# Side-chain choices in a minibinder against a cyanobacterial LIC12192 family protein

The starting design is a three-helix minibinder of 63 residues, modelled against a largely helical surface and a neighboring strand of its target. That target is a sporadic carbohydrate cluster protein of the LIC12192 family from Cyanophyceae, possibly a single domain of it.

Target sequence: MKVQKGWRGYIFSREIGGDFIPQRVQNIVIRNYAQTKGMLFLLSATEYYMDNCYMMLNALLEDLDSIAGIIFYSIKLLPPDAIHRKKIYTELLSKGCGLQFALEELAIFQENDIELIEDIIACKLLARDVTNTLSGTIAG

Starting binder sequence: MREIRREAQENKDNIERSIDAGDDALAREYVANLLRVIGGEDDPELVEALFDYFQQRARERAQ

In silico complex, binder last:
């Protein structure tokens, strides 16, 4: 019996980068991404509303043997703490699983991909810092 | 497939090569390209901040 392993979605019920994105919209984006790539899409896990809560992500990480990987709606759903992100990457890669980001069309399938993703995260964080500095400077 | 990952990787590699060669002006051009690839604006202040980030990473690798 040969069965293609599927991909679980991961979405937020809370704000993403300061914006509220309806769960249905997040799931549509993930499903379209998976369809375009020819991937078998499974049910999504929805994270709890509480800030810094990753209970549902942890539940997905505990069941990796049955799946090909996880598709995040966006790279912005990753935890802000770099040590936490590295644990997530290590758990996925140790099980031969991938991590994909539907909105940005980025992916991690191997350790070399991690360095690129972390540099992109750094770029986005620095962009936020520059914007806040310019706003504060004008107000000051 | 849009090849965003490949373009981002190419610009990142070229940033690193330019820094290693001491060509800071070229490195900054590739930083601006990376920002455009990932949907950001290539604001000069952001380009400088990101150049400093990559330069610091290069110093850490040379230790």
């Amino acid at each position: 019996m040969k069965v293609q392993k599927g991909w679980r979605g991961y979405i937020f019920s809370r704000e993403i980068g300061g914006d509220f994105i309806p769960q249905r919209v997040q799931n549509i984006v993930i499903r379209n991404y998976a369809q375009t790539k020819g991937m078998l899409f499974l049910l999504s896990a929805t994270e709890y509303y509480m800030d810094n809560c990753y209970m549902m992500l942890n539940a997905l990480l505990e069941d990796l043997d049955s799946i090909a990987g996880i598709i995040f709606y966006s790279i912005k759903l990753l935890p802000p703490d770099a040590i936490h992100r590295k644990k997530i990457y290590t758990e996925l890669l140790s099980k031969g699983c991938g991590l994909q980001f539907a909105l940005e069309e980025l992916a991690i399938f191997q350790e070399n991909d991690i360095e690129l993703i972390e540099d992109i995260i750094a770029c986005k964080l620095l962009a936020r810092d520059v914007t806040n500095t310019l706003s504060g400077t004008i107000a000051g | 497939m849009r090849e965003i990952r490949r373009e981002a990787q190419e610009n990142k590699d070229n940033i690193e090569r330019s820094i290693d060669a001491g060509d800071d002006a070229l490195a900054r051009e590739y930083v601006a390209n990376l920002l455009r690839v990932i949907g950001g604006e290539d604001d000069p202040e952001l380009v400088e901040a990101l150049f400093d980030y990559f330069q610091q990473r290069a110093r850490e690798r040379a230790q």

Every structure and effect described here is predicted, and none rests on a binding measurement.

Residues numbered above 100 belong to the target, and all others named here belong to the binder. On binder helix 1, Ala8 and Lys12 rest against Leu116, and Lys12 forms salt bridges with Glu115 and Asp119. Glu16 lies near those same acids. Helix 2 sets Ile38 against Ile120 and Cys123. On helix 3, Glu45, Leu46 and Leu50 cover a nonpolar stretch from Cys123 to Val130, while Tyr53, Phe54 and Arg57 gather around Asp119.

Each mutant is made from the current lead, the best design so far, and compared with it.

## 1. Tryptophan in place of Arg5

This helix 1 mutation is computed to be unfavorable. Arg5 only grazes the target around Leu106, Ala107, Phe109, Asp113 and Leu116. The tryptophan mutant cannot be placed reliably, so its contacts are unknown. A rigid indole may be too bulky here, and the starting design remains the current lead.

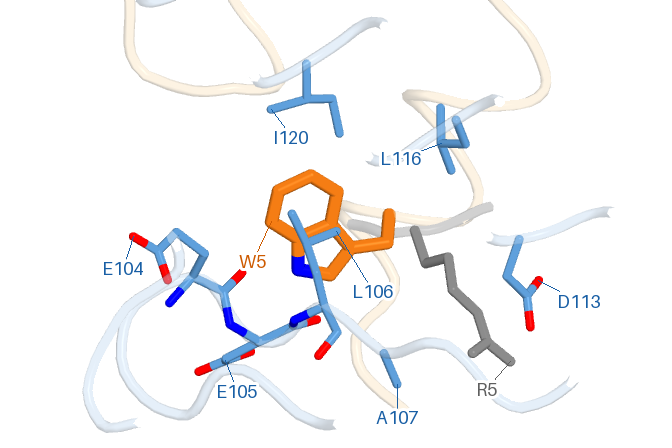
Tryptophan in place of Arg5, overlaid on the earlier design's pose near Leu106, Ala107, Asp113 and Leu116, with the old side chain gray, the new one orange and target residues blue. The close-ups each come from a single predicted structure, whose polar contacts are dashed; the discussion ignores those that don't recur across predictions.

## 2. Isoleucine in place of Asp43

Isoleucine at this loop position is computed to be strongly favorable, and the mutant becomes the current lead. Both side chains merely brush Val130 and Leu134, so the contacts do not explain so large a gain. One possibility is that a hydrocarbon suits this nonpolar neighborhood better than a carboxylate, which is costly to shield from water.

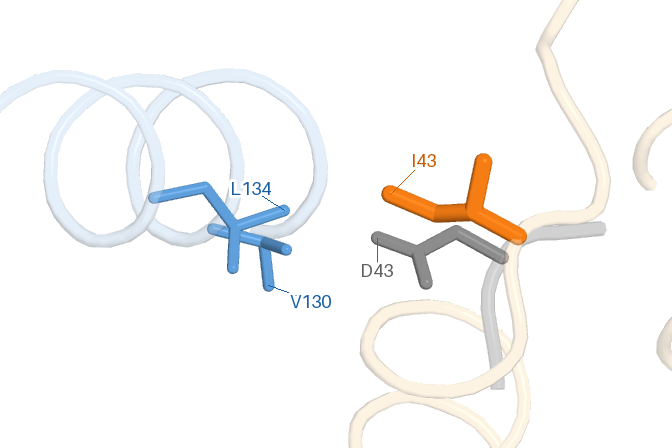
Isoleucine in place of Asp43, with target Val130 and Leu134.

## 3. Lysine in place of Tyr53

The effect of this mutation is computed to be strongly unfavorable. From helix 3, Tyr53 hydrogen-bonds to Asp119 and lies against Asp119, Ala122 and Leu126. Lysine keeps only the Leu126 contact and forms no salt bridge with Asp119. New contacts elsewhere, including a salt bridge from binder Arg61 to Glu115, apparently cannot replace the ring and its hydroxyl. Tyrosine stays.

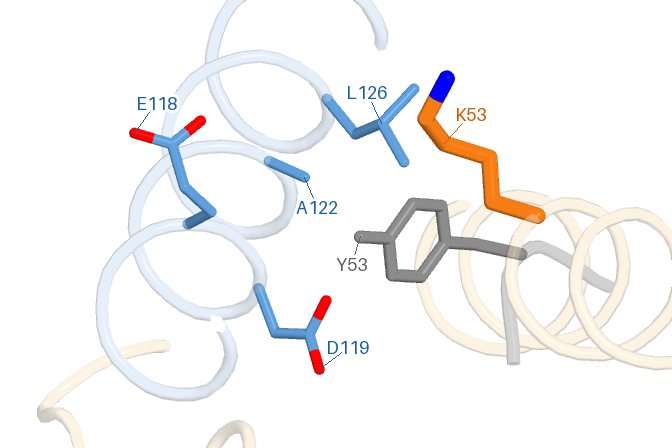
Lysine in place of Tyr53, beside target Asp119, Ala122 and Leu126.

## 4. Lysine in place of Arg57

Exchanging these basic residues on helix 3 is computed to be favorable, and Lys57 is carried forward. Arginine forms salt bridges with both Glu115 and Asp119, whereas lysine pairs with Asp119 alone. Its compact charged group may fit that partner better, although the contacts give no clear reason for the gain.

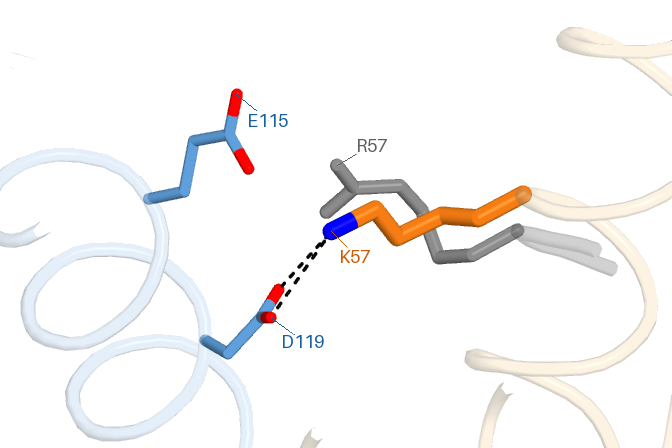
Lysine in place of Arg57, with target Glu115 and Asp119.

## 5. Serine in place of Ala8

Serine here is computed to be unfavorable, so the current lead keeps alanine. Either residue sits against Leu116 from helix 1. The likely cost is chemical: serine brings a hydroxyl to a nonpolar contact, and it generally supports a helix less well than alanine.

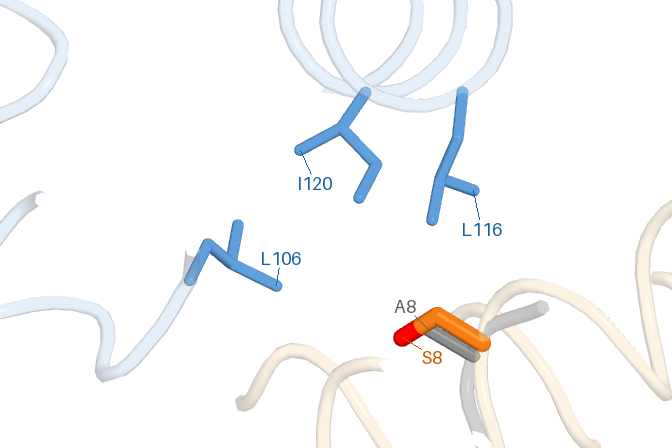
Serine in place of Ala8, near target Leu106, Leu116 and Ile120.

## 6. Histidine in place of Ile4

This mutation is computed to be strongly unfavorable and is dropped. Ile4, early in helix 1, leans on Glu105 in the target strand. Histidine trades that packing for a hydrogen bond to the Glu104 backbone, while the backbone of binder Ile38 gains one to Lys124. Such bonds compete with bonds to water, which may be why they fail to repay the lost packing.

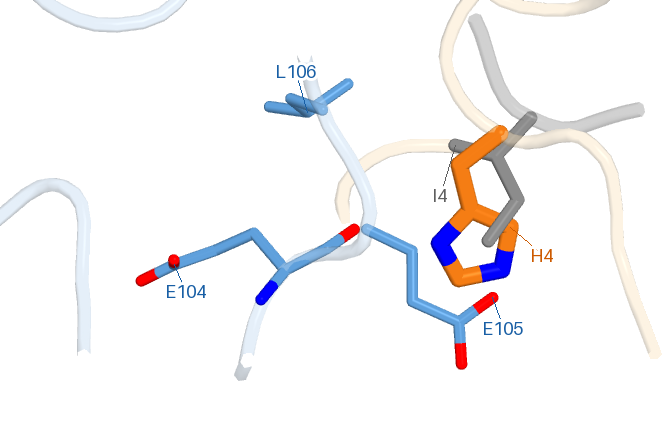
Histidine in place of Ile4, alongside target Glu104, Glu105 and Leu106.

## 7. Asparagine in place of Phe54

Asparagine at this helix 3 site is computed to be strongly unfavorable. Phe54 lies against Asp119, and the mutant has no dependable binding pose to compare. A small polar residue with low helix propensity may weaken both the interface and the binder's own fold. Phenylalanine is retained.

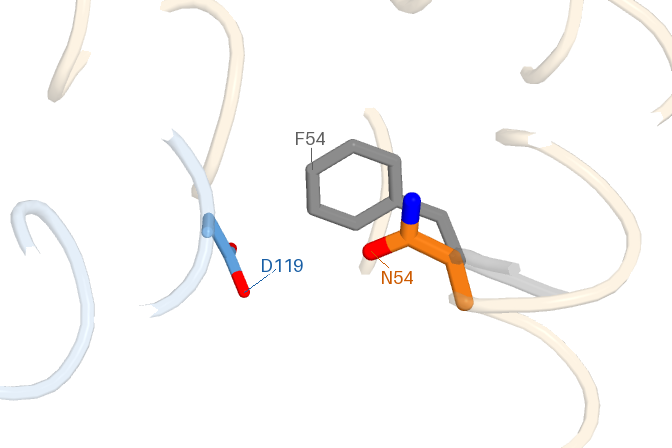
Asparagine in place of Phe54, with target Asp119.

## 8. Tyrosine in place of Glu45

Placing tyrosine near the start of helix 3 is computed to be strongly unfavorable, and Glu45 stays. In the current lead, the glutamate rests on Leu134. Tyrosine meets Val130 instead, while binder Ile38 gains a backbone hydrogen bond to Lys124 and Leu50 reaches Leu126. These contacts do not account for the large penalty, though the ring may disturb how this end of the helix sits.

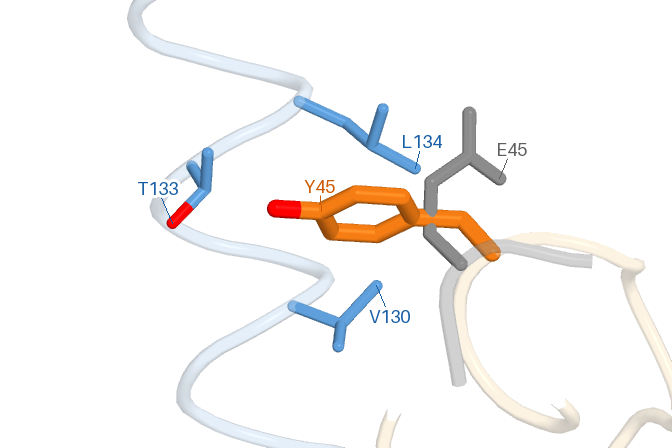
Tyrosine in place of Glu45, near target Val130, Thr133 and Leu134.

## 9. Glutamine in place of Arg5

Glutamine is computed to be favorable and joins the current lead. In the design it is made from, Arg5 touches Phe109 and forms a salt bridge with Asp113. Gln5 instead nestles against Leu106, Ala107 and Leu116 and hydrogen-bonds to the Ala107 backbone. A slender side chain with a neutral amide seems well matched to a site where nonpolar groups surround an available strand backbone, and where tryptophan may be too large.

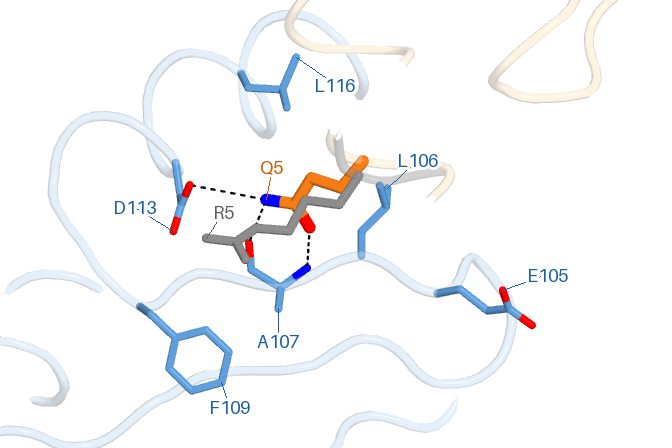
Glutamine in place of Arg5, among target Leu106, Ala107, Phe109, Asp113 and Leu116.

## 10. Tryptophan in place of Tyr53

The larger aromatic residue is computed to be unfavorable. Tryptophan preserves the packing against Asp119, Ala122 and Leu126 but loses the hydrogen bond to Asp119. Other contacts shift too: binder Ile38 trades Cys123 for Lys124, Ala49 replaces Leu46 against Leu126, and Phe54 leaves Asp119. Together with the lysine mutant, this suggests that both the ring and the hydroxyl matter, and Tyr53 is kept.

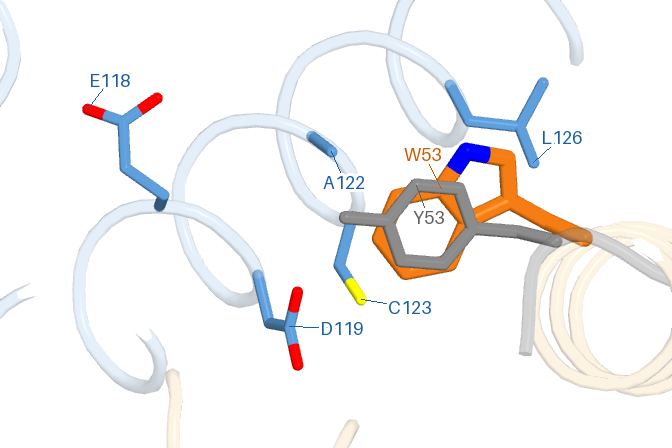
Tryptophan in place of Tyr53, with target Asp119, Ala122, Cys123 and Leu126.

## 11. Histidine in place of Glu16

This change on helix 1 is computed to be unfavorable and is not adopted. Glu16 sits close to the like charge of Asp119, whereas histidine makes no lasting contact with the target. The mutant also loses a hydrogen bond from binder Gln9 to Asn112. That loss, or some role of Glu16 within the binder, may outweigh any relief of repulsion.

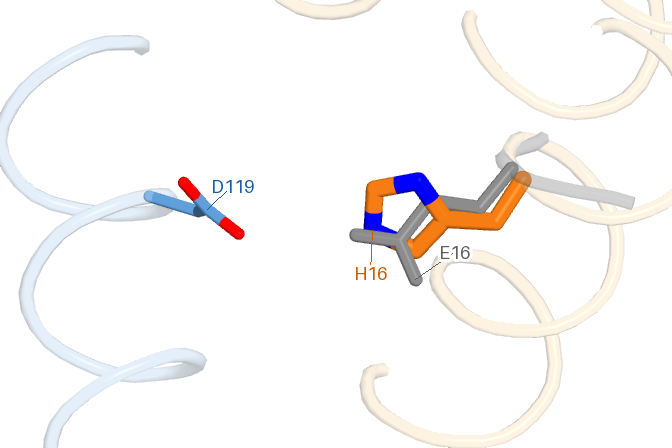
Histidine in place of Glu16, with target Asp119.

## 12. Asparagine in place of Phe54, with Gln5 present

In this background, the mutation is again computed to be strongly unfavorable. Asn54 scarcely reaches Asp119, against which phenylalanine packs, and neighboring Tyr53 loses its own packing there. Phe54, which stays, may therefore help position the tyrosine as well as touch the target.

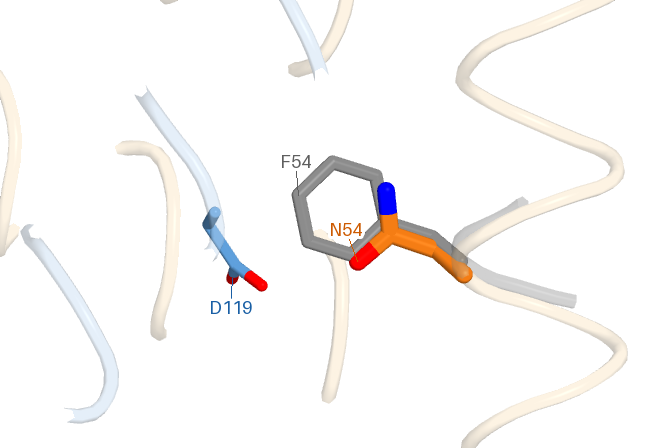
Asparagine in place of Phe54, shown with Asp119 of the target.

## 13. Valine in place of Ala49

Valine on this turn of helix 3 is computed to be roughly neutral, and the current lead is unchanged. Alanine only skims Leu126 and Val130, while valine packs against both. Binder Ile38, Leu50 and Phe54 gain contacts, but Ile38 loses Cys123 and Leu46 loses Leu126. The extra bulk appears to redistribute packing without improving it.

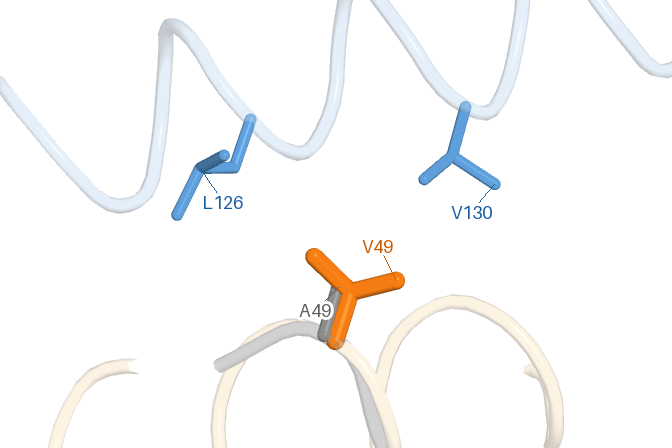
Valine in place of Ala49, beside target Leu126 and Val130.

## 14. Serine in place of Arg2

Shortening this residue in the N-terminal loop is computed to be favorable, and the mutant takes over as the current lead. Arg2 has no persistent partner on the target. Serine tucks against Glu105 and hydrogen-bonds to its backbone, although Gln5 gives up its packing against Ala107. The small polar residue plausibly helps fasten the end of the binder to the strand.

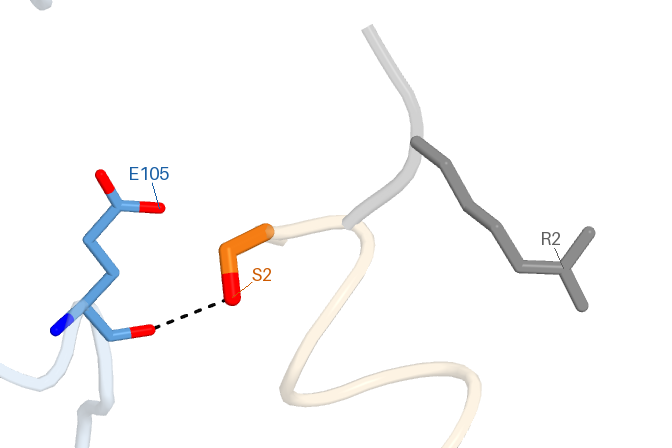
Serine in place of Arg2 near target Glu105, with the old binder overlaid on the new pose.

## 15. Valine in place of Gln5

This mutation is computed to be unfavorable, so glutamine remains. Valine still touches Leu106 but loses Leu116 and the hydrogen bond to the Ala107 backbone. Binder Ser2 also stops packing against Glu105. The site seems to reward reach and a polar tip, both of which valine lacks.

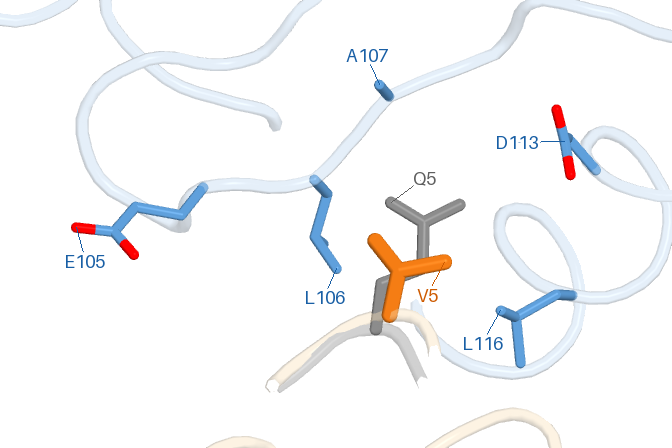
Valine in place of Gln5, among target Glu105, Leu106, Ala107 and Leu116.

## 16. Lysine in place of Glu45

Reversing this charge is computed to be about neutral, and Glu45 is retained. Glutamate rests against Leu134, while lysine makes only glancing contact with Val130 and Leu134. Neither the charge nor that packing appears essential, which suggests that tyrosine's penalty here comes from its bulk or shape.

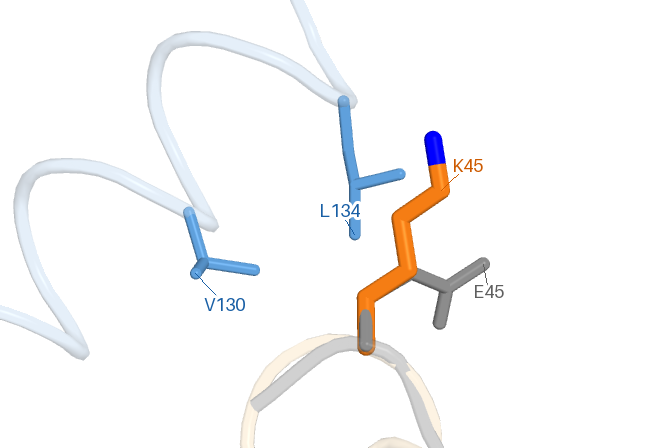
Lysine in place of Glu45, with target Val130 and Leu134.

## What this target wants from a binder

The best design overall has this sequence: MSEIQREAQENKDNIERSIDAGDDALAREYVANLLRVIGGEDIPELVEALFDYFQQKARERAQ

It carries serine in place of Arg2, glutamine in place of Arg5, isoleucine in place of Asp43 and lysine in place of Arg57. Together these mutations are computed to be strongly favorable relative to the start, and the interface is predicted with confidence.

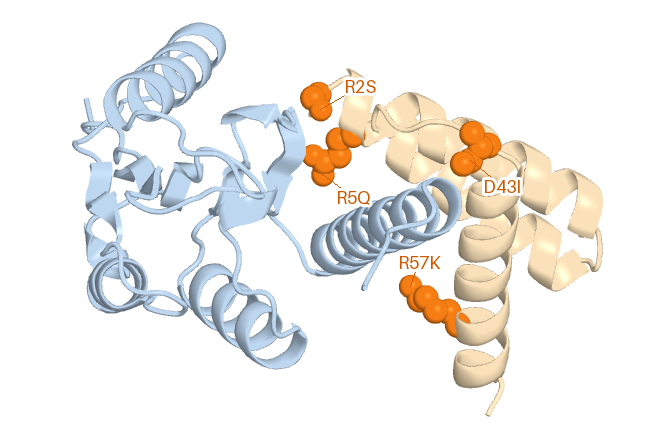
The whole final complex, with the target pale blue, the binder pale orange and side chains that differ from the start shown as orange spheres.

Around target Asp119, the predictions favor aromatic packing flanked by positive charge. Tyr53 supplies a ring and a hydrogen bond, Phe54 packs alongside it, and Lys12 and Lys57 form salt bridges. Along the strand from Glu105 to Ala107, they favor neutral polar residues that bond to the target backbone, namely Ser2 and Gln5, with Ile4 providing packing.

On the nonpolar helical surface, the predictions favor alanine at position 8 against Leu116 and isoleucine over aspartate at position 43. Ile38, Leu46 and Leu50 also cover this surface in the model, though no mutant tests them.

The changes to avoid, by these predictions, are replacing Ile4, Ala8 or Phe54 with polar residues, giving up the tyrosine at position 53, and placing large rings at positions 5 or 45. Valine at position 5 and histidine at position 16 are also disfavored, while valine at position 49 and lysine at position 45 are tolerated without predicted benefit.